The target was a DUF4397 domain-containing protein from Arcticibacter.

Target sequence: MKISNISLSKLFLFAAAGLTLSLSSCSKDDDFEAGGSVNIKVVNAAESSPAQDVFINDTKINSSAVAYSQSTGYFTTPNSGNDRRVEFRTTGTTNVFESEDTDLRQNGNYTFFLTGTGSSADIQVAEDNLSAPSSGKAKVRFLHVSGAVAEDIDIYNGTVKIVGDLERGDEVTGFQEVNAGVTGFGILPLGNTNITAVTNISFAALEAGKIYTILIYGSTTASANVIAHN

Starting minibinder sequence: MEEIYEKLLEVFEQGKEKGLSDEEIARLQVILVSRKFGLDLEELIEAIKEIKETGEFSEEESEVVDLTLKLAEKDYAAQLAAQ

Co-folded model of the target and the binder:
Amino acid sequence: MKISNISLSKLFLFAAAGLTLSLSSCSKDDDFEAGGSVNIKVVNAAESSPAQDVFINDTKINSSAVAYSQSTGYFTTPNSGNDRRVEFRTTGTTNVFESEDTDLRQNGNYTFFLTGTGSSADIQVAEDNLSAPSSGKAKVRFLHVSGAVAEDIDIYNGTVKIVGDLERGDEVTGFQEVNAGVTGFGILPLGNTNITAVTNISFAALEAGKIYTILIYGSTTASANVIAHN
Amino acid sequence: MEEIYEKLLEVFEQGKEKGLSDEEIARLQVILVSRKFGLDLEELIEAIKEIKETGEFSEEESEVVDLTLKLAEKDYAAQLAAQ
């Protein structure tokens, strides 16, 4: 092993420990201290997957199994740090269904998504900005996993395109504000101008001050799961 | 301009065939016409106003196009207020 942080030449090693400590203590990377609190929400967006348990560094974080199209509240776990091993395991087994390494900021809020199917399953880790929306607004972001609509879609709020070129299975979008009271979005395949290609998803009116992930799912009919973060 | 008029009528006819409400047809006229011709809301509003002055809309077509214009103007005003 080289002790490369201790870098074995005299010009690299010896004062480096003290200087390295000083430089490290001056950065926001200290937010990744191991064993601090972190808040985790889980979403199973993997069609045809078995129900999942979720582990960080071999510690189970969920209370109930998470079936396809289900989400959890936030679990608080003492598992912040760099290179944390996230595993989705088939409930009731030790079989790792999918795994991913991620950095988890102390006191951060995260959503772990399981997406894809079979050998194409994937984990996405999103850090959640839960700051309140503007007065009279909600915040929304989108995850597209529906086989019932085109692979690449645009999303409309009323007449306004709010998401462009969202690919099925791609990473969840960032949060954006919409007016409270919205009850649906229009979906149109990328580049399509035909009325017959329009799909609408509907849901209960979005509430002011709320923050949502809109999961667009379903293999026969595109549906929305409106997942509240607060 | 004539292509925009034809697309407005196309969306109207297809929307009526699908049994859509006038309000939904108006919404789709805003979306699909703007998308087809790369128009922003201001450009769409100006195009519709010009076509209404010179176009030959039936009474039913004109009622829907009036809703389309109203909807586009509302959204444009909201867009400006958010800047």
């Amino acid at each position: 092993m080289k002790i490369s942080n201790i870098s074995l030449s005299k010009l690299f090693l010896f004062a480096a420990a003290g200087l390295t400590l000083s430089l490290s203590s001056c950065s926001k990377d200290d937010d990744f201290e191991a064993g601090g609190s972190v808040n985790i929400k889980v979403v199973n967006a993997a069609e045809s997957s078995p129900a999942q348990d979720v582990f960080i560094n071999d510690t189970k974080i969920n209370s109930s199994a998470v079936a396809y199209s289900q989400s959890t509240g936030y679990f608080t776990t003492p598992n912040s740090g760099n290179d944390r091993r996230v595993e989705f395991r088939t409930t009731g087994t030790t079989n790792v269904f999918e795994s991913e390494d991620t950095d988890l900021r102390q006191n951060g809020n995260y959503t772990f998504f399981l997406t894809g199917t079979g050998s194409s399953a994937d984990i996405q880790v999103a850090e959640d900005n839960l700051s309140a929306p503007s007065s009279g607004k909600a915040k929304v972001r989108f995850l597209h996993v529906s086989g019932a609509v085109a692979e690449d879609i645009d999303i409309y709020n009323g007449t306004v395109k709010i998401v462009g070129d969202l690919e099925r299975g791609d990473e969840v979008t960032g949060f954006q504000e919409v007016n409270a009271g919205v009850t649906g979005f229009g979906i149109l395949p990328l580049g399509n101008t035909n009325i017959t290609a329009v799909t609408n998803i509907s849901f209960a009116a979005l509430e002011a001050g709320k923050i949502y992930t809109i999961l667009i799912y379903g293999s026969t009919t595109a549906s929305a799961n409106v997942i509240a973060h607060n | 301009m004539e292509e925009i008029y034809e697309k407005l009528l196309e969306v109207f006819e297809q929307g009526k065939e699908k049994g859509l409400s006038d309000e939904e047809i108006a919404r789709l006229q805003v979306i699909l016409v703007s998308r087809k011709f790369g128009l922003d809301l201001e450009e769409l509003i100006e195009a519709i106003k010009e076509i209404k002055e010179t176009g030959e809309f039936s009474e039913e077509e004109s009622e829907v196009v009036d809703l389309t214009l109203k909807l586009a103007e509302k959204d444009y005003a909201a867009q400006l207020a958010a800047q």

All structures and binding effects described here were predicted by computation, and none was measured.

## Mutant 1: position 31

The substitution I31->T, in helix 2 of the binder, was predicted to be very harmful. In the starting design, which served as the first template, I31 lay against target Y156 and T159. The mutant could not be placed on the target with confidence. Threonine is branched like isoleucine but smaller and polar, so the site probably needed a hydrocarbon surface against the tyrosine ring.

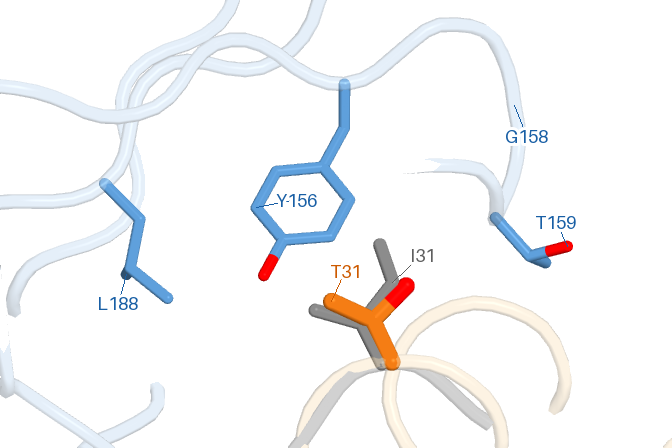
I31->T overlaid on the template's pose near target Y156, T159 and L188, with the old side chain gray, the new one orange and target residues blue. Throughout, dashed lines are the polar contacts of just the one model drawn; the description keeps to bonds found in a majority of the models.

## Mutant 2: positions 18, 28 and 32

With K18->R in helix 1 and L28->N and L32->A in helix 2, predicted affinity decreased sharply. Binder K18 had only grazed target I195, whereas L28 had rested on I195 and V198, and L32 on L188, T193 and I195. No reliable binding mode emerged. Making one leucine polar and shortening the other plausibly stripped the nonpolar cover from I195, although the three substitutions were not separated.

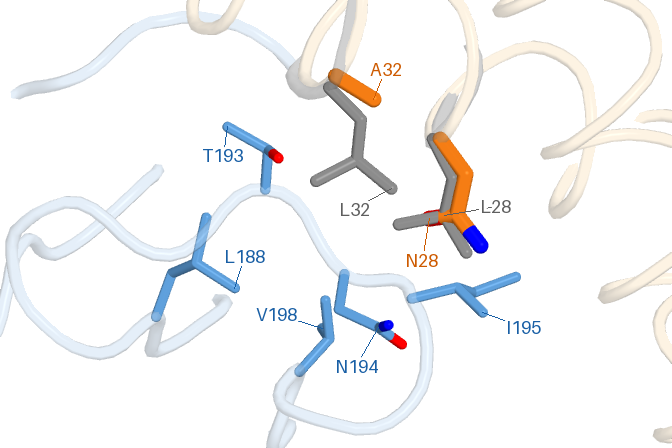
L32->A and L28->N overlaid on the template's pose near target L188, T193, I195 and V198.

## Mutant 3: positions 32, 35 and 75

The combination of L32->Y, R35->I and D75->H scored far below the template. Binder R35, in helix 2, had formed a salt bridge with target D154, hydrogen-bonded to Y156 and the backbone of P189 and N192, and leaned on L188 and T193. Binder D75, in helix 4, had hydrogen-bonded to target T159. The mutant's position was uncertain. Isoleucine can make none of arginine's polar interactions, but the bulkier residue at 32 or the change at 75 could also have contributed.

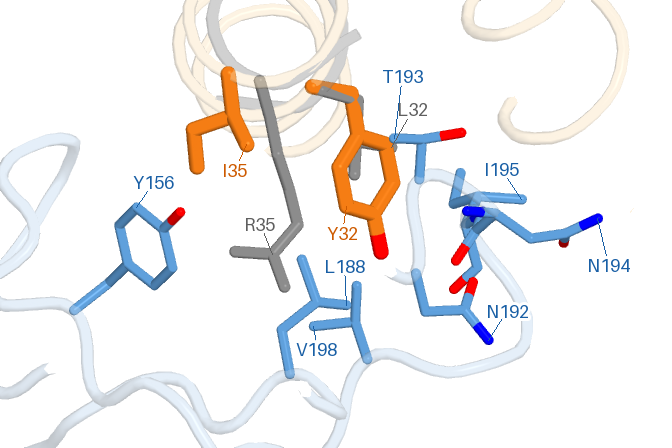
R35->I and L32->Y overlaid on the template's pose near target Y156, L188, T193 and I195.

## Mutant 4: position 75

On its own, D75->F was predicted to destabilize the complex severely. The aspartate's hydrogen bond to target T159 was impossible for phenylalanine, and no dependable complex was modelled. This loop of the target seemed to suit a small polar partner, though the lost bond could not be distinguished from the added bulk.

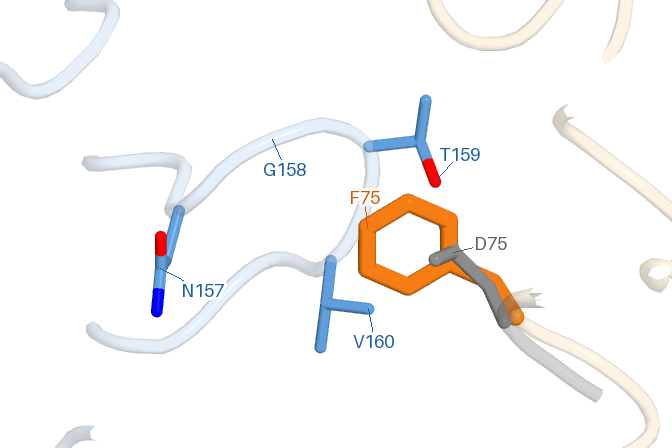
D75->F beside target N157, G158, T159 and V160.

## Mutant 5: position 7

K7->L, in helix 1, plainly underperformed the template in silico. The lysine had donated a hydrogen bond to the backbone of target T193, while leucine found no lasting partner. Binder L32 also lost touch with target L188, and binder L71 with T159. A long side chain with a terminal amine can reach an exposed backbone carbonyl, and this link may have helped seat the rest of the interface.

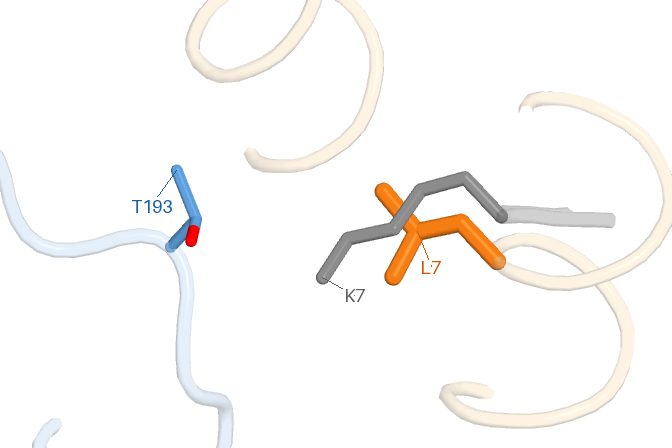
K7->L beside target T193.

## Mutant 6: positions 31, 35 and 75

Together, I31->A, R35->Y and D75->N caused a large decrease in predicted affinity. The model gave no trustworthy arrangement of the two proteins. Alanine offered less surface to target Y156 and T159, tyrosine lacked the charge to pair with D154, and asparagine altered the group that had bonded to T159. Any of these could have mattered.

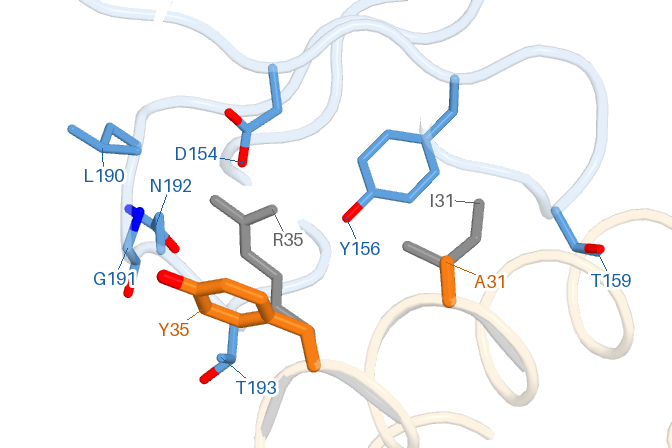
R35->Y and I31->A overlaid on the template's pose near target D154, Y156 and T159.

## Mutant 7: positions 27, 31 and 38

The mutant carrying R27->K, I31->V and G38->D outperformed the template in silico. In helix 2, R27 had touched target G158 and hydrogen-bonded to its backbone, whereas K27 gave up that bond and lay along both G158 and T159. V31 kept the contacts with Y156 and T159, and loop position 38 had no persistent target contact before or after. Elsewhere, binder R35 added packing against D154, and L28 lost its contact with V198.

No single substitution could be credited. Still, valine is close to threonine in shape, so its acceptance suggested that polarity had been the difficulty in mutant 1. All three substitutions were carried into the new template.

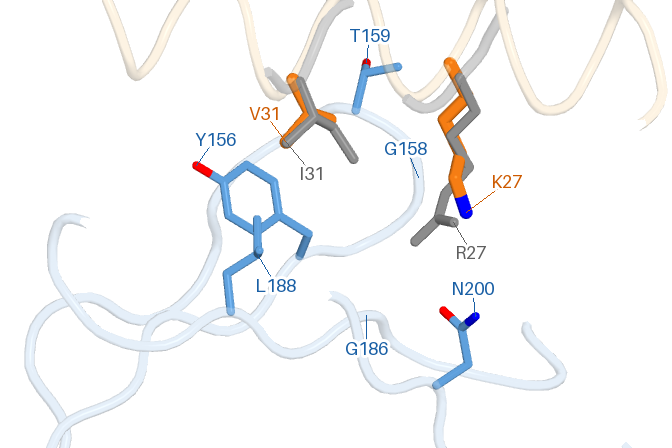
I31->V and R27->K beside target Y156, G158, T159 and L188.

## Mutant 8: position 32

L32->M was predicted to stabilize the complex. Methionine retained leucine's contacts with target L188, T193 and I195 and also reached N194. Binder V11 now met I195, while R35 lost its extra packing on D154 but kept the salt bridge. The longer, unbranched side chain probably followed this stretch of the target more closely while remaining nonpolar. This mutant became the template.

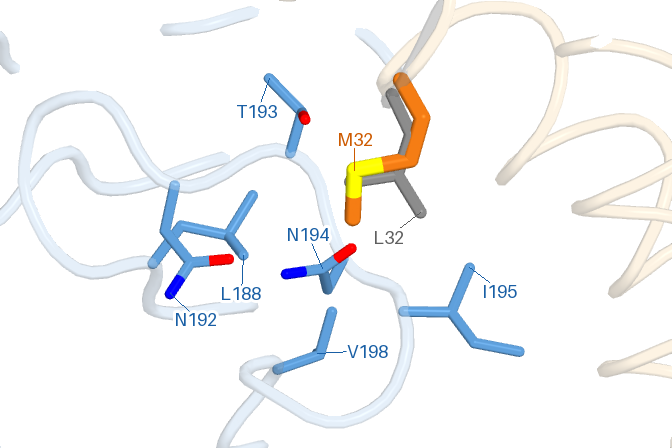
L32->M beside target L188, T193, N194 and I195.

## Mutant 9: positions 10, 11 and 36

Introducing E10->T, V11->L and K36->T was predicted to be strongly harmful. In helix 1, E10 had only brushed target N194 and V11 had sat against I195, while K36 in helix 2 had lain on T193. The mutant had no well-defined placement. Leucine might have crowded I195, or threonine at 36 might have fallen short of T193, but neither possibility was tested alone.

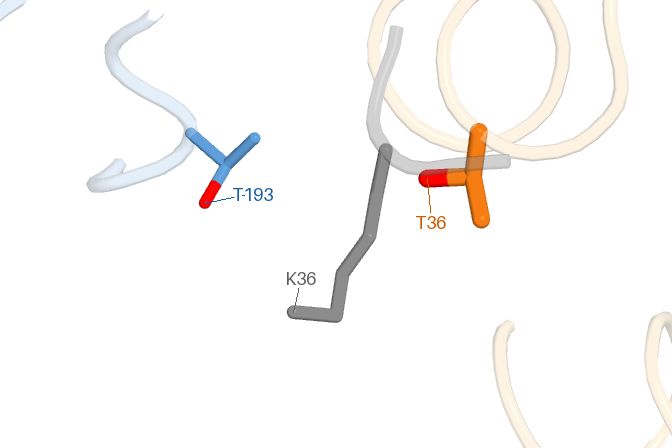
K36->T beside target T193.

## Mutant 10: position 31

The reversion V31->I was predicted to be harmless, scoring about level with the template. Both side chains contacted target Y156 and T159, and with isoleucine present, binder K27 picked up a contact with G158. The site apparently accepted either branched hydrocarbon. The template kept valine.

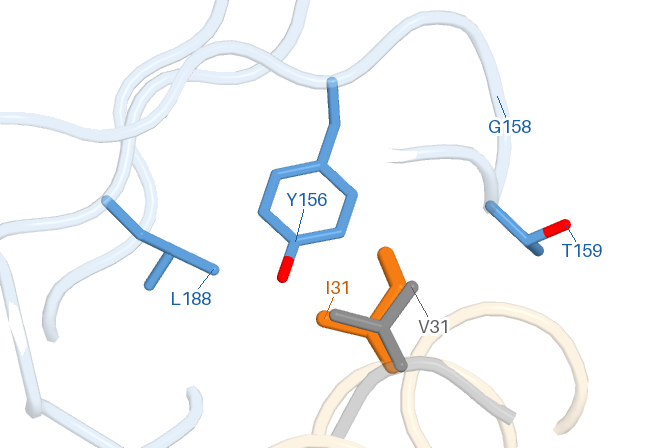
V31->I beside target Y156, G158, T159 and L188.

## Mutant 11: positions 7, 32 and 74

Predicted affinity fell steeply with K7->E, M32->H and K74->E. No convincing complex was obtained. Glutamate could not donate lysine's hydrogen bond to the backbone of target T193, and histidine brought a rigid polar ring to a site bordered by L188 and I195. Binder K74, in helix 4, had made no regular target contact, so the other two substitutions were the likelier causes.

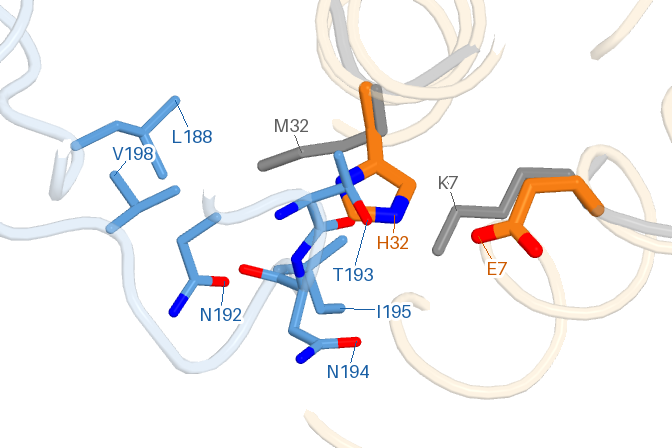
M32->H and K7->E overlaid on the template's pose near target L188, T193, N194 and I195.

## Mutant 12: position 35

The single substitution R35->M scored far below the template, and the binder's location on the target became uncertain. Methionine preserves much of arginine's length but lacks its charged guanidinium group. It could neither pair with target D154 nor donate hydrogen bonds to Y156 and the backbone of P189 and N192. A long nonpolar chain alone therefore appeared insufficient here.

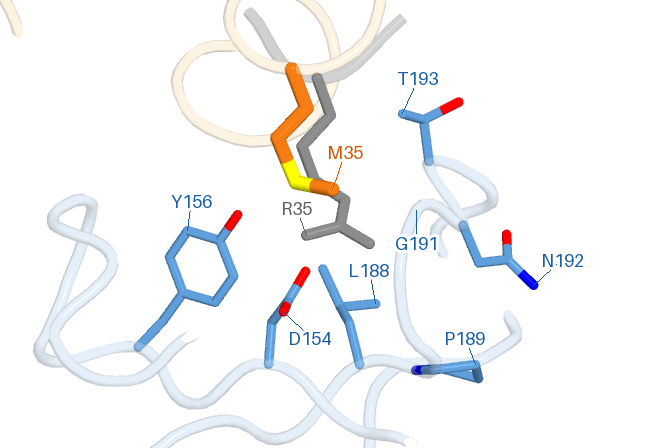
R35->M beside target D154, Y156, P189 and N192.

## Mutant 13: position 27

K27->R was predicted to destabilize the complex greatly. The lysine had rested on target T159, and the mutant yielded no reliable binding mode. Yet arginine had occupied this position in the starting design, where it bonded to the backbone of G158. The contacts did not explain the loss. Positions 31, 32 and 38 had changed in the meantime, so the preference for lysine may have depended on that background.

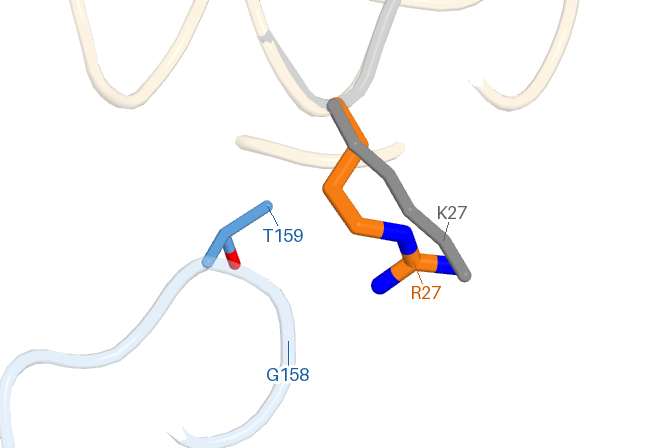
K27->R overlaid on the template's pose near target G158 and T159.

## Mutant 14: positions 27, 28 and 35

The set K27->Y, L28->K and R35->G underperformed the template in silico by a wide margin. Y27 lay on target G158 and T159 and hydrogen-bonded to the G158 backbone. K28 kept leucine's contact with I195 and bonded to the backbone of V198. G35, however, only skimmed Y156 and L188, and arginine's polar network was gone.

The binder shifted on the target. Its Q14 gained a bond to the I195 backbone, K18 met T196 and L20 met I195, while K7, M32 and K36 all lost their hold on T193. The new contacts did not compensate, plausibly because R35 had fixed the original orientation.

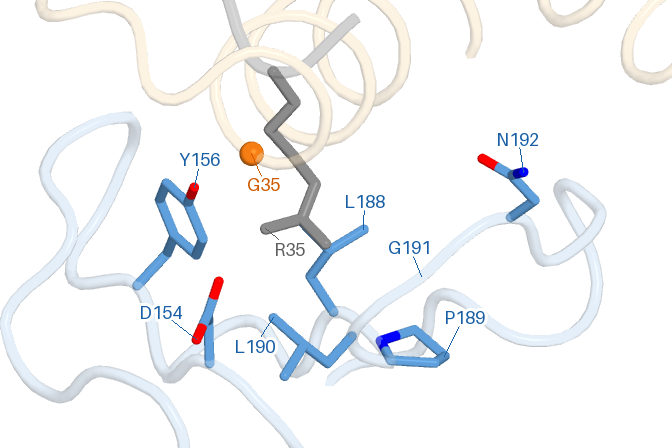
R35->G beside target D154, Y156, L188, P189 and N192.

## Mutant 15: positions 7, 32 and 36

K7->A, M32->L and K36->E together were predicted to be highly harmful. All three template residues had contacted target T193, and the mutant could not be positioned with confidence. Alanine removed the hydrogen bond donor, leucine undid the gain of mutant 8, and glutamate reversed a charge beside T193. Since earlier templates had accommodated L32, the loss of the lysines probably contributed.

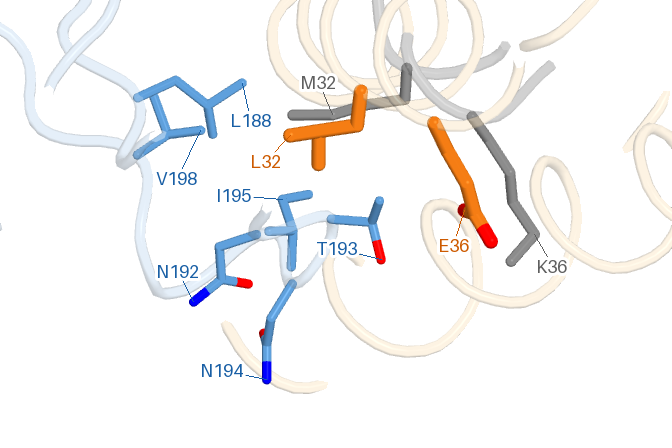
M32->L and K36->E beside target L188, T193, N194 and I195.

## Mutant 16: positions 31, 34 and 74

With V31->I, S34->R and K74->E, predicted affinity increased. I31 contacted target Y156 and T159, just as valine had. Neither position 34 in helix 2 nor position 74 in helix 4 engaged the target consistently, before or after, so direct contacts did not account for the gain.

V31->I alone had been neutral, which pointed to one or both of the other substitutions, or to the combination. Longer-range electrostatics or a steadier binder fold were possible reasons. All three entered the new template.

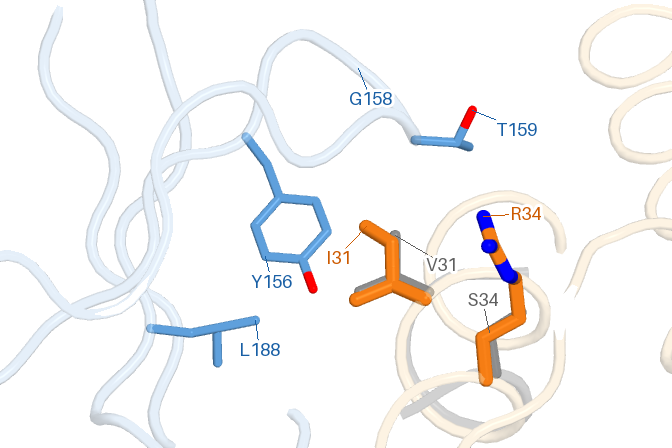
V31->I and S34->R near target Y156, G158, T159 and L188.

## Mutant 17: position 35

In this new background, R35->M again lowered predicted affinity sharply. This time a complex was modelled, with methionine lying on target G191 and T193. The salt bridge to D154 and the hydrogen bonds to Y156, P189 and N192 were absent, and binder K36 lost its contact with T193. Nonpolar contact again seemed a poor replacement for arginine's polar interactions, and the template was retained.

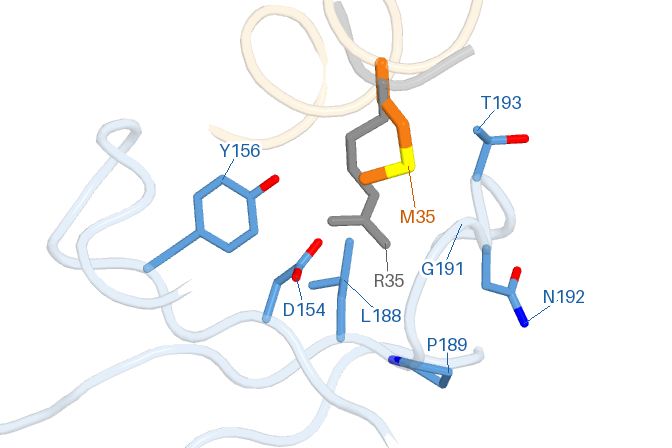
R35->M beside target D154, Y156, G191 and T193.

## The best design

Mutant 16 was the best overall, scoring far above the starting design with a confidently predicted interface. It differed from the start by R27->K, L32->M, S34->R, G38->D and K74->E, with position 31 back at isoleucine.

Final sequence: MEEIYEKLLEVFEQGKEKGLSDEEIAKLQVIMVRRKFDLDLEELIEAIKEIKETGEFSEEESEVVDLTLKLAEEDYAAQLAAQ

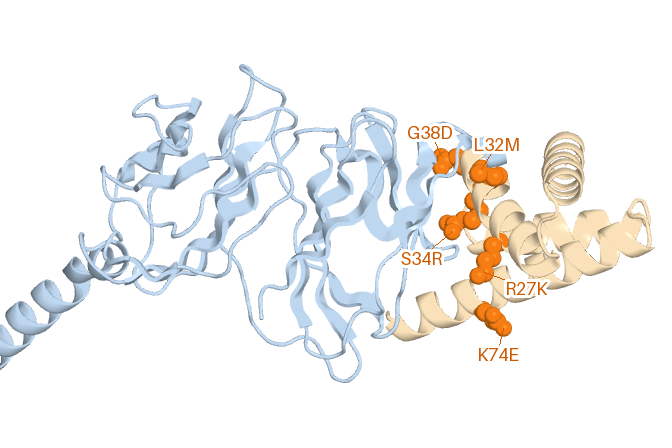
The whole final complex, with the target pale blue, the binder pale orange and the side chains that differ from the start as orange spheres.

## What the target asked of a binder

The predictions favored an interface centered on binder helix 2. Arginine at 35 joined target D154, Y156 and the backbone of P189 and N192, and every mutant without it scored far lower. Position 31 suited isoleucine or valine against Y156 and T159, while at 32 methionine outperformed leucine across L188 and T193 to I195. Binder V11, Q14, K18 and L28 also surrounded target I195, though none was tested alone.

Around this core, the predictions favored lysine at 7 for the backbone of target T193, aspartate at 75 for T159 and, in the later background, lysine over arginine at 27. Binder V30 also lay on T159 and K36 on T193, but V30 was never varied and K36 only in combination. R34, D38 and E74 arrived in improved mutants without lasting target contacts, and their individual worth remained unknown.

The predictions argued against a polar residue at 31, a nonpolar one in place of K7, R35 or D75, and combined changes that removed the nonpolar cover on target I195 or the lysines beside T193.